# Minibinder variants against an FMN-binding domain-containing protein

Target, an FMN-binding domain-containing protein from Pseudomonadota: MCCAALLTLGAVSLAGATGVYQTPEAFLAEVFNGAAPAPQALWLLPELRAQAEQILGHPLDRLRVRYWGNSDRNVWILDEIGRDQPITVGIVTSGGRIEQLRVLIFRESRGWEVRHPFFTDQFRDLSLNERQELEEPIDGISGATLSVAALTRLARLALMLHGAAARGQPVSR

Starting binder: SLEAREQVLEQFRIARELYREEMRGFRERFREAGPDNEDVRRELRRFLRLFRFVMEELREEFREL

Structure prediction before any mutation:
Amino acid sequence: MCCAALLTLGAVSLAGATGVYQTPEAFLAEVFNGAAPAPQALWLLPELRAQAEQILGHPLDRLRVRYWGNSDRNVWILDEIGRDQPITVGIVTSGGRIEQLRVLIFRESRGWEVRHPFFTDQFRDLSLNERQELEEPIDGISGATLSVAALTRLARLALMLHGAAARGQPVSR
Amino acid sequence: SLEAREQVLEQFRIARELYREEMRGFRERFREAGPDNEDVRRELRRFLRLFRFVMEELREEFREL
């Protein structure tokens, strides 16, 4: 029964390295100081979808992404596989830069160190350069390479999506 | 609410416009690459699968109103 017991993250959410550190709902309430606005949808039109897949290095499984906010400040709740399981990350983007990045749910036995503020604070105020990479390098954590890479891809994705949301989406003719 | 219903209906409209645009693009790609091109066929099947999923999402959102 070890696999089932090891995979029940919701049931073990408060114990150390793995679990639900904060629900997406609670993160949204914190960021908005109360009730979050109604979610919006960003459609992954062909060009945007290709850019997202280039950043992630794998195909997407959806045609739209949910976000909360307005034209300048948005919250993204995104998943990306670190080693074998998804990491759920909340990212606040404002003015084309990351306001904050927080690990909400971690489902693996290794790499959980990426949730610590000394690591996640590195993302603050970063934007994307011309190559769709973060302006500054992210110092990794020994033993958490895959989780570091996953969070870095999600940070880049959120910034690219933020720009798309701010520009609005053209309806093709 | 009426506002929520109108928002979901707008999402349906956007989905249909996306479908039309994508199908036009696939027709052009088949014209250039041939109707049996495996890469274009694979991409079409993937798009149709994703489109079915988003349409089911929208139908569920509409039912919950």

All structures and binding outcomes described here were predicted computationally, not measured.

## E22I + R24W + L50H + E61W

This variant scored far below the starting sequence. The binder shifted and lost the salt bridges from its Glu22, Arg46 and Glu61 to target Arg49, Glu53 and Arg64/Arg66, respectively. A new hydrogen bond from binder His50 to the backbone of target Asp61 apparently did not compensate. Binder position 24 remained outside the interface.

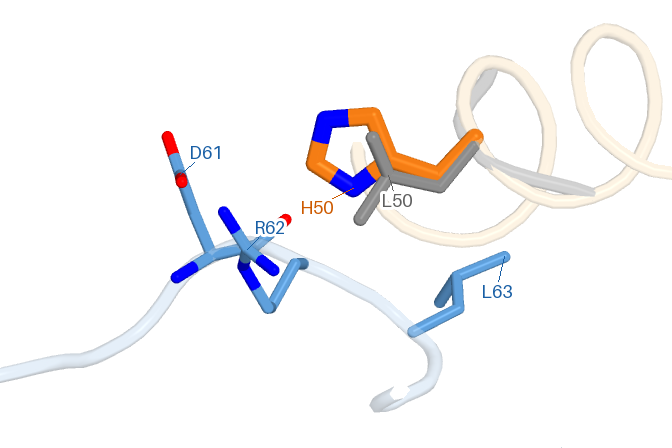
L50H near target Asp61, Arg62 and Leu63, with the old binder overlaid on the new pose (old side chain gray, new orange, target residues blue). Only one of the repeated predictions is pictured each time, with dashes for its possible hydrogen bonds; the discussion ignores those that don't recur across predictions.

## A15N + P35G + N37S + M55F

Predicted binding was greatly reduced, and no reliable complex emerged. Of the changed binder residues, only Ala15, in the first helix, had touched the target, at Trp43. Polar asparagine may have suited that aromatic surface poorly, although the changes in the loop and second helix could also have contributed.

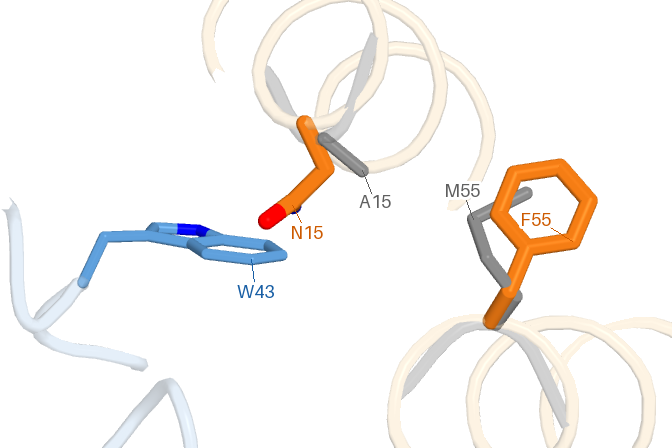
A15N and M55F overlaid on the parent pose, with target Trp43.

## L18Y + R46Y + F47N + L58Q

These changes were computed to be highly unfavorable, leaving the binder's placement uncertain. Binder Leu18, Phe47 and Leu58 had covered target Trp43 and Leu63, and more polar replacements probably matched this hydrophobic patch less well. Tyrosine also lacked the charge with which binder Arg46 had paired with target Glu53.

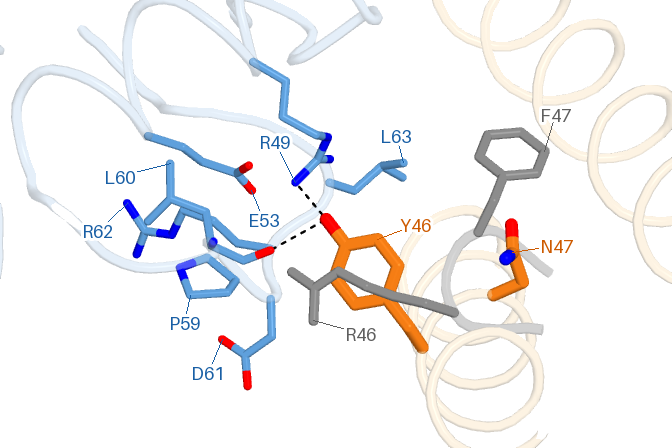
R46Y and F47N near target Glu53, Pro59 and Leu63.

## Q7N + Q11L + L18M + R46F

The variant was expected to be a much weaker binder and had no dependable pose. Leucine could not reproduce the hydrogen bonds from binder Gln11 to target Trp43 and Arg64, nor phenylalanine the salt bridge to target Glu53. The separate effects of the changes remained unknown.

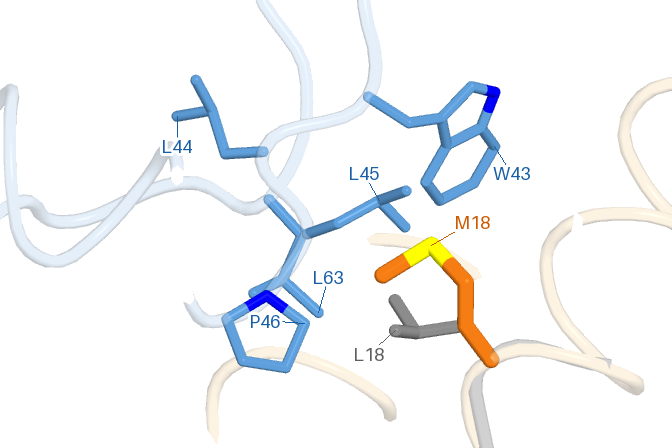
L18M overlaid on the parent pose, near target Trp43, Leu45 and Leu63.

## A15W + E22Y + R46M + V54F

This combination scored far below the parent sequence, without a credible binding mode. Binder Ala15 and Val54 had both rested against target Trp43, where large rings may have crowded the interface. The charges that had paired with target Arg49 and Glu53 were also removed.

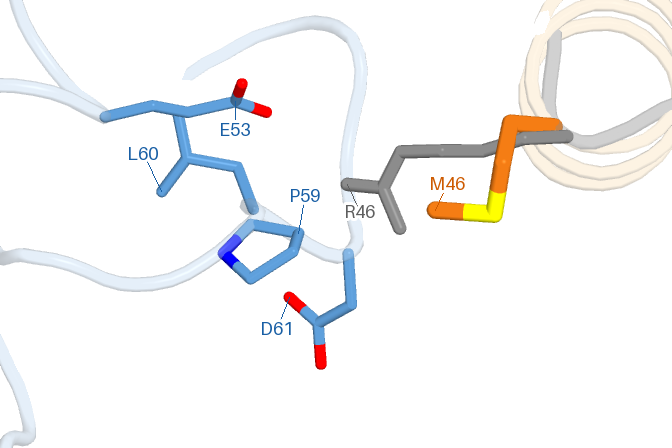
R46M overlaid on the parent pose, near target Glu53 and Pro59.

## E17Q + L18M + L50A + V54T

Predicted binding was improved, and this variant became the parent sequence. Binder Leu18 had touched only target Trp43, whereas flexible Met18 also reached Leu45 and Leu63. In the second helix, Thr54 retained valine's packing and added a hydrogen bond to the backbone of target Leu63. The smaller Ala50 lay against target Arg62 and Leu63, perhaps letting the helix settle closer to that loop. Binder Gln17 lost contact with target Val171. No single change could be credited.

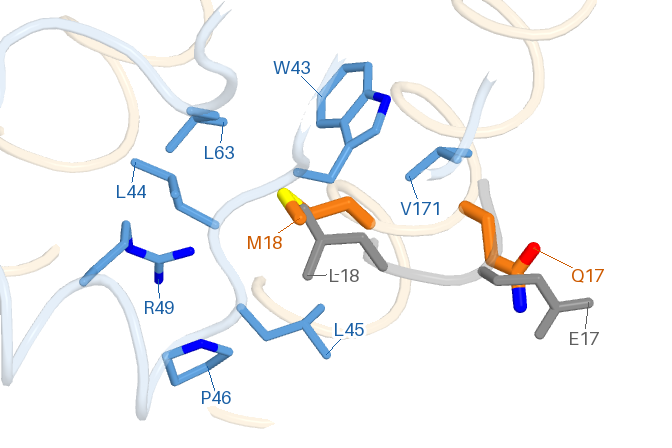
L18M and E17Q with target Trp43, Leu45, Leu63 and Val171.

## Q11D + R42E + R46D + F53A

Predicted binding was essentially unchanged, and the parent sequence was kept. Binder Asp11 exchanged a hydrogen bond with target Trp43 for a salt bridge with Arg64. This may have offset the loss of binder Arg46's bridge to target Glu53 and of binder Phe53's packing on target Arg62. Neither lost contact appeared indispensable.

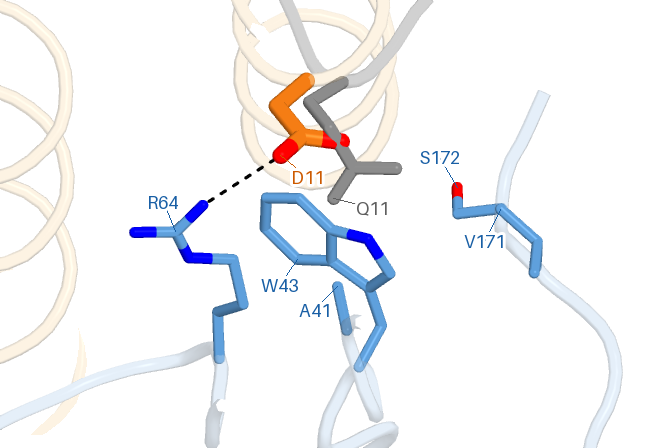
Q11D near target Trp43 and Arg64.

## R46A + F47Q + A50E + F53V

The variant scored below the parent sequence. Binder Glu50 formed a salt bridge with target Arg49, but binder Glu22 lost its own bridge to that residue. Binder Ala46 no longer reached the target, and Gln47 only grazed target Leu63, suggesting a net loss of packing.

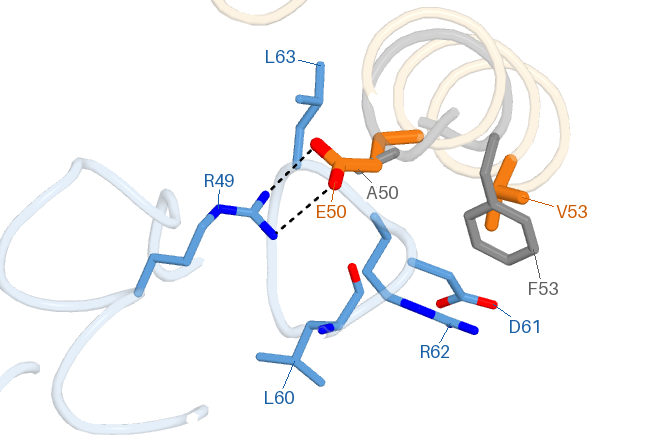
A50E and F53V near target Arg49, Asp61, Arg62 and Leu63.

## I14F + A50G + F51N + E61I

These changes were computed to be strongly unfavorable and gave no trustworthy complex. Binder Ala50 and Phe51 had packed against target Leu63; glycine and asparagine offered less hydrophobic surface and tend to destabilize helices. Binder Ile61 could not pair with target Arg64 or Arg66.

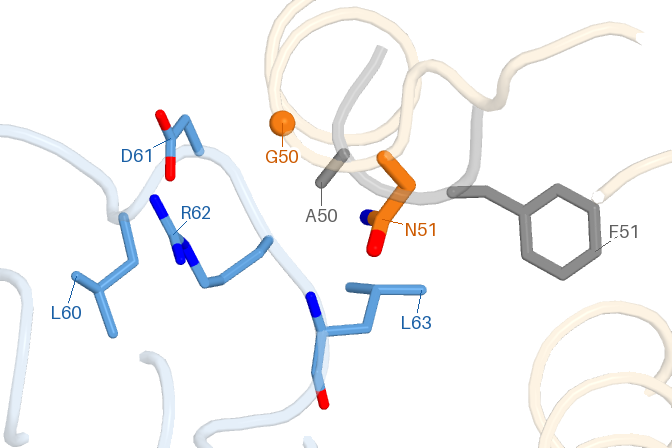
F51N and A50G overlaid on the parent pose, near target Arg62 and Leu63.

## L2E + F12M + F30L + E56R

This variant was expected to be a stronger binder and became the parent sequence. None of the changed residues made a lasting target contact before or after. Elsewhere, binder Arg49 gained a salt bridge with target Asp61, and binder Gln11 switched its hydrogen bond from target Trp43 to Arg64. The effect was presumably indirect, and the contacts did not reveal its cause.

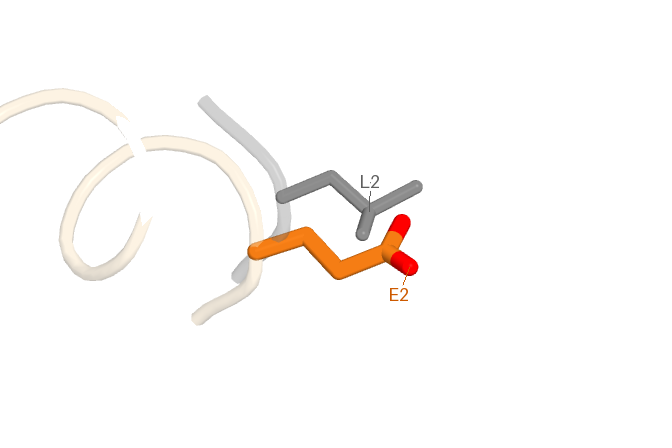
L2E, with no target residue close enough to be shown.

## A15V + F51L + L58V + E61P

Predicted binding was reduced. Binder Val15, Leu51 and Val58 preserved contacts with target Trp43, Leu63 and Arg64, respectively. Proline, however, eliminated binder Glu61's salt bridges to target Arg64 and Arg66 and may have distorted the end of the helix.

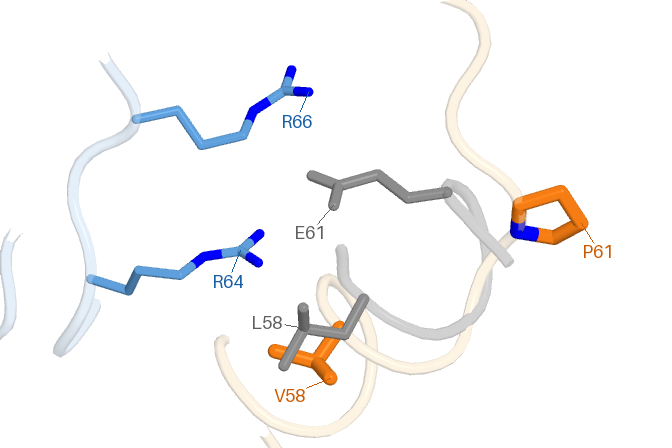
E61P and L58V near target Arg64 and Arg66.

## I14S + E22Q + R46V + L58Y

The variant scored far below the parent sequence. Binder Tyr58 added packing on target Trp43 and a hydrogen bond to Arg64, but binder Gln11 lost its contacts with both, possibly through displacement. Neutral Gln22 and Val46 also gave up the salt bridges to target Arg49 and Glu53.

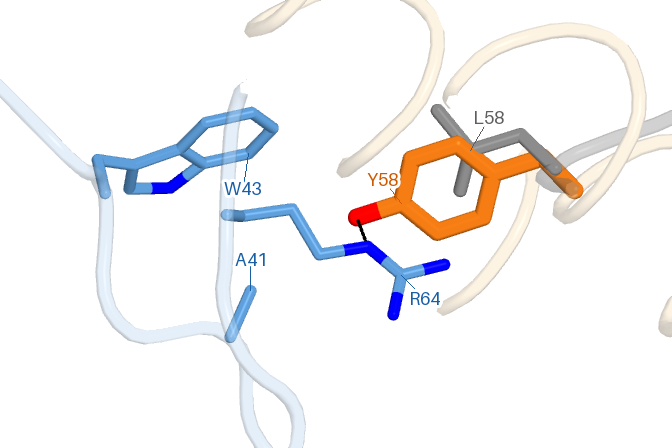
L58Y near target Trp43 and Arg64.

## I14W + R49K + A50K + L58D

These changes were computed to be very unfavorable. Binder Lys50 replaced binder Arg49 as the partner of target Asp61, Asp58 paired with target Arg64 and Arg66, and Trp14 reached target Leu45 and Pro170. However, the binder moved, and its Glu22 lost target Pro46 and Arg49. The new contacts may have come at the expense of overall fit.

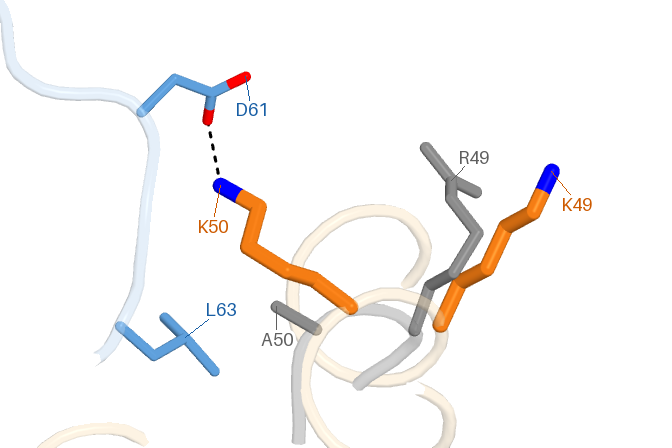
A50K and R49K near target Asp61 and Leu63, with the old binder overlaid on the new pose.

## E22N + R46E + A50V + L58I

The variant was expected to be a far weaker binder. Binder Val50 and Ile58 kept their predecessors' contacts, but Asn22 and Glu46 made none, and binder Arg49 lost its bridge to target Asp61. The combined loss of ion pairs was a plausible cause.

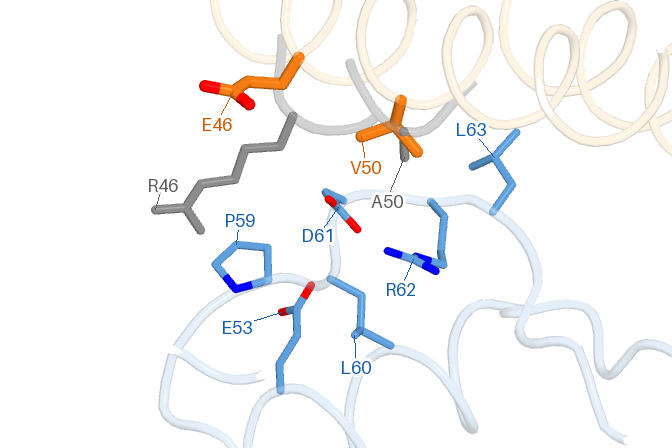
A50V and R46E near target Glu53, Pro59, Asp61 and Leu63.

## Q11K + R46K + R49K + L58Q

Predicted binding was sharply reduced, with no well-defined pose. Binder Lys11 would have brought a positive charge near target Arg64, where glutamine had formed a hydrogen bond. Lysines at binder positions 46 and 49 preserved charge but lacked arginine's reach and broad hydrogen-bonding group.

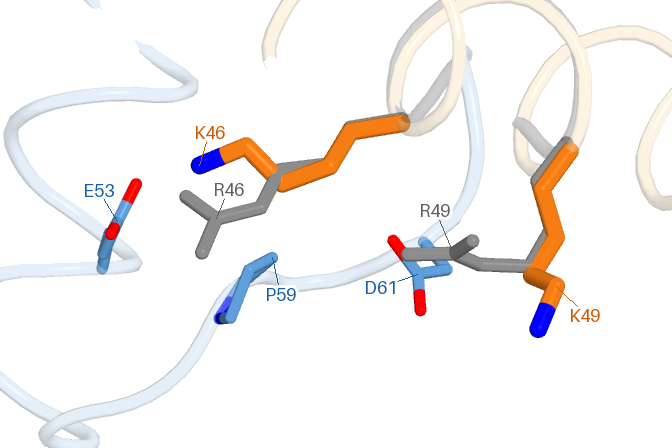
R46K and R49K overlaid on the parent pose, near target Glu53, Pro59 and Asp61.

## Q11L + M18A + R49F + E57M

This combination scored far below the parent sequence and could not be placed reliably. Binder Ala18 was probably too short to span target Trp43 and Leu63. The other changes removed polar groups that had engaged target Asp61 and Arg64.

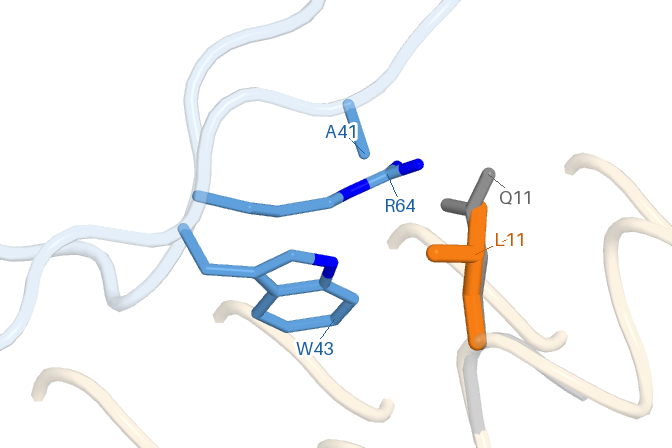
Q11L overlaid on the parent pose, near target Trp43 and Arg64.

## R49F + A50E + E57S + L58M

These changes were computed to be highly unfavorable, and no convincing complex formed. Binder Arg49 and Glu57 had paired with target Asp61 and Arg64, which their neutral replacements could not do. Binder Glu50 may also have been repelled by target Asp61 once the neighboring positive charge was gone.

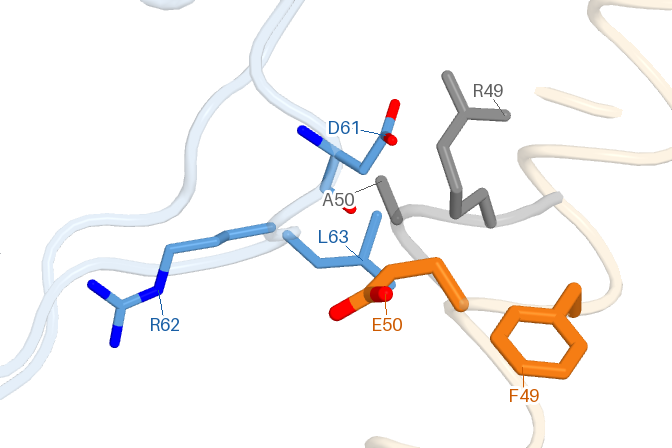
A50E and R49F near target Asp61, Arg62 and Leu63.

## Final design and target preferences

The best design carried E17Q + L18M + L50A + V54T and L2E + F12M + F30L + E56R. It scored far above the starting sequence, with a confidently predicted interface.

Final sequence: SEEAREQVLEQMRIARQMYREEMRGFRERLREAGPDNEDVRRELRRFLRAFRFTMRELREEFREL

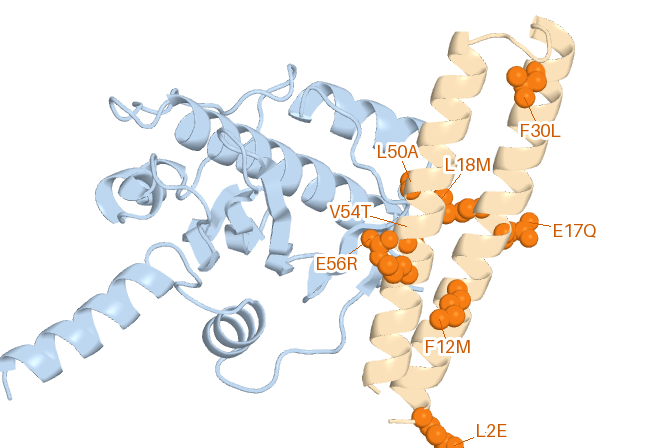
The final complex, with the target pale blue, the binder pale orange and side chains that differ from the start as orange spheres.

Because changes were made in groups, preferences at individual positions are inferences. The predictions favored hydrophobic cover for target Trp43 and Leu63, supplied by binder Ile14, Ala15, Met18, Phe47 and Phe51. Along the target's Asp61–Arg64 segment, they favored a small Ala50, a Thr54 able to hydrogen-bond to the backbone, and Leu58 against target Arg64.

Around this core, the predictions favored complementary charges: binder Glu22 for target Arg49, binder Arg49 for target Asp61, and binder Glu57 and Glu61 for target Arg64 and Arg66. Binder position 11 suited glutamine or possibly aspartate. Binder Arg46 paired with target Glu53, although one variant lost that bridge without a net penalty.

The predictions disfavored variants that placed bulky rings at binder positions 14, 15, 54 or 58, made the hydrophobic core polar, or removed the charge at binder positions 22, 49, 57 or 61.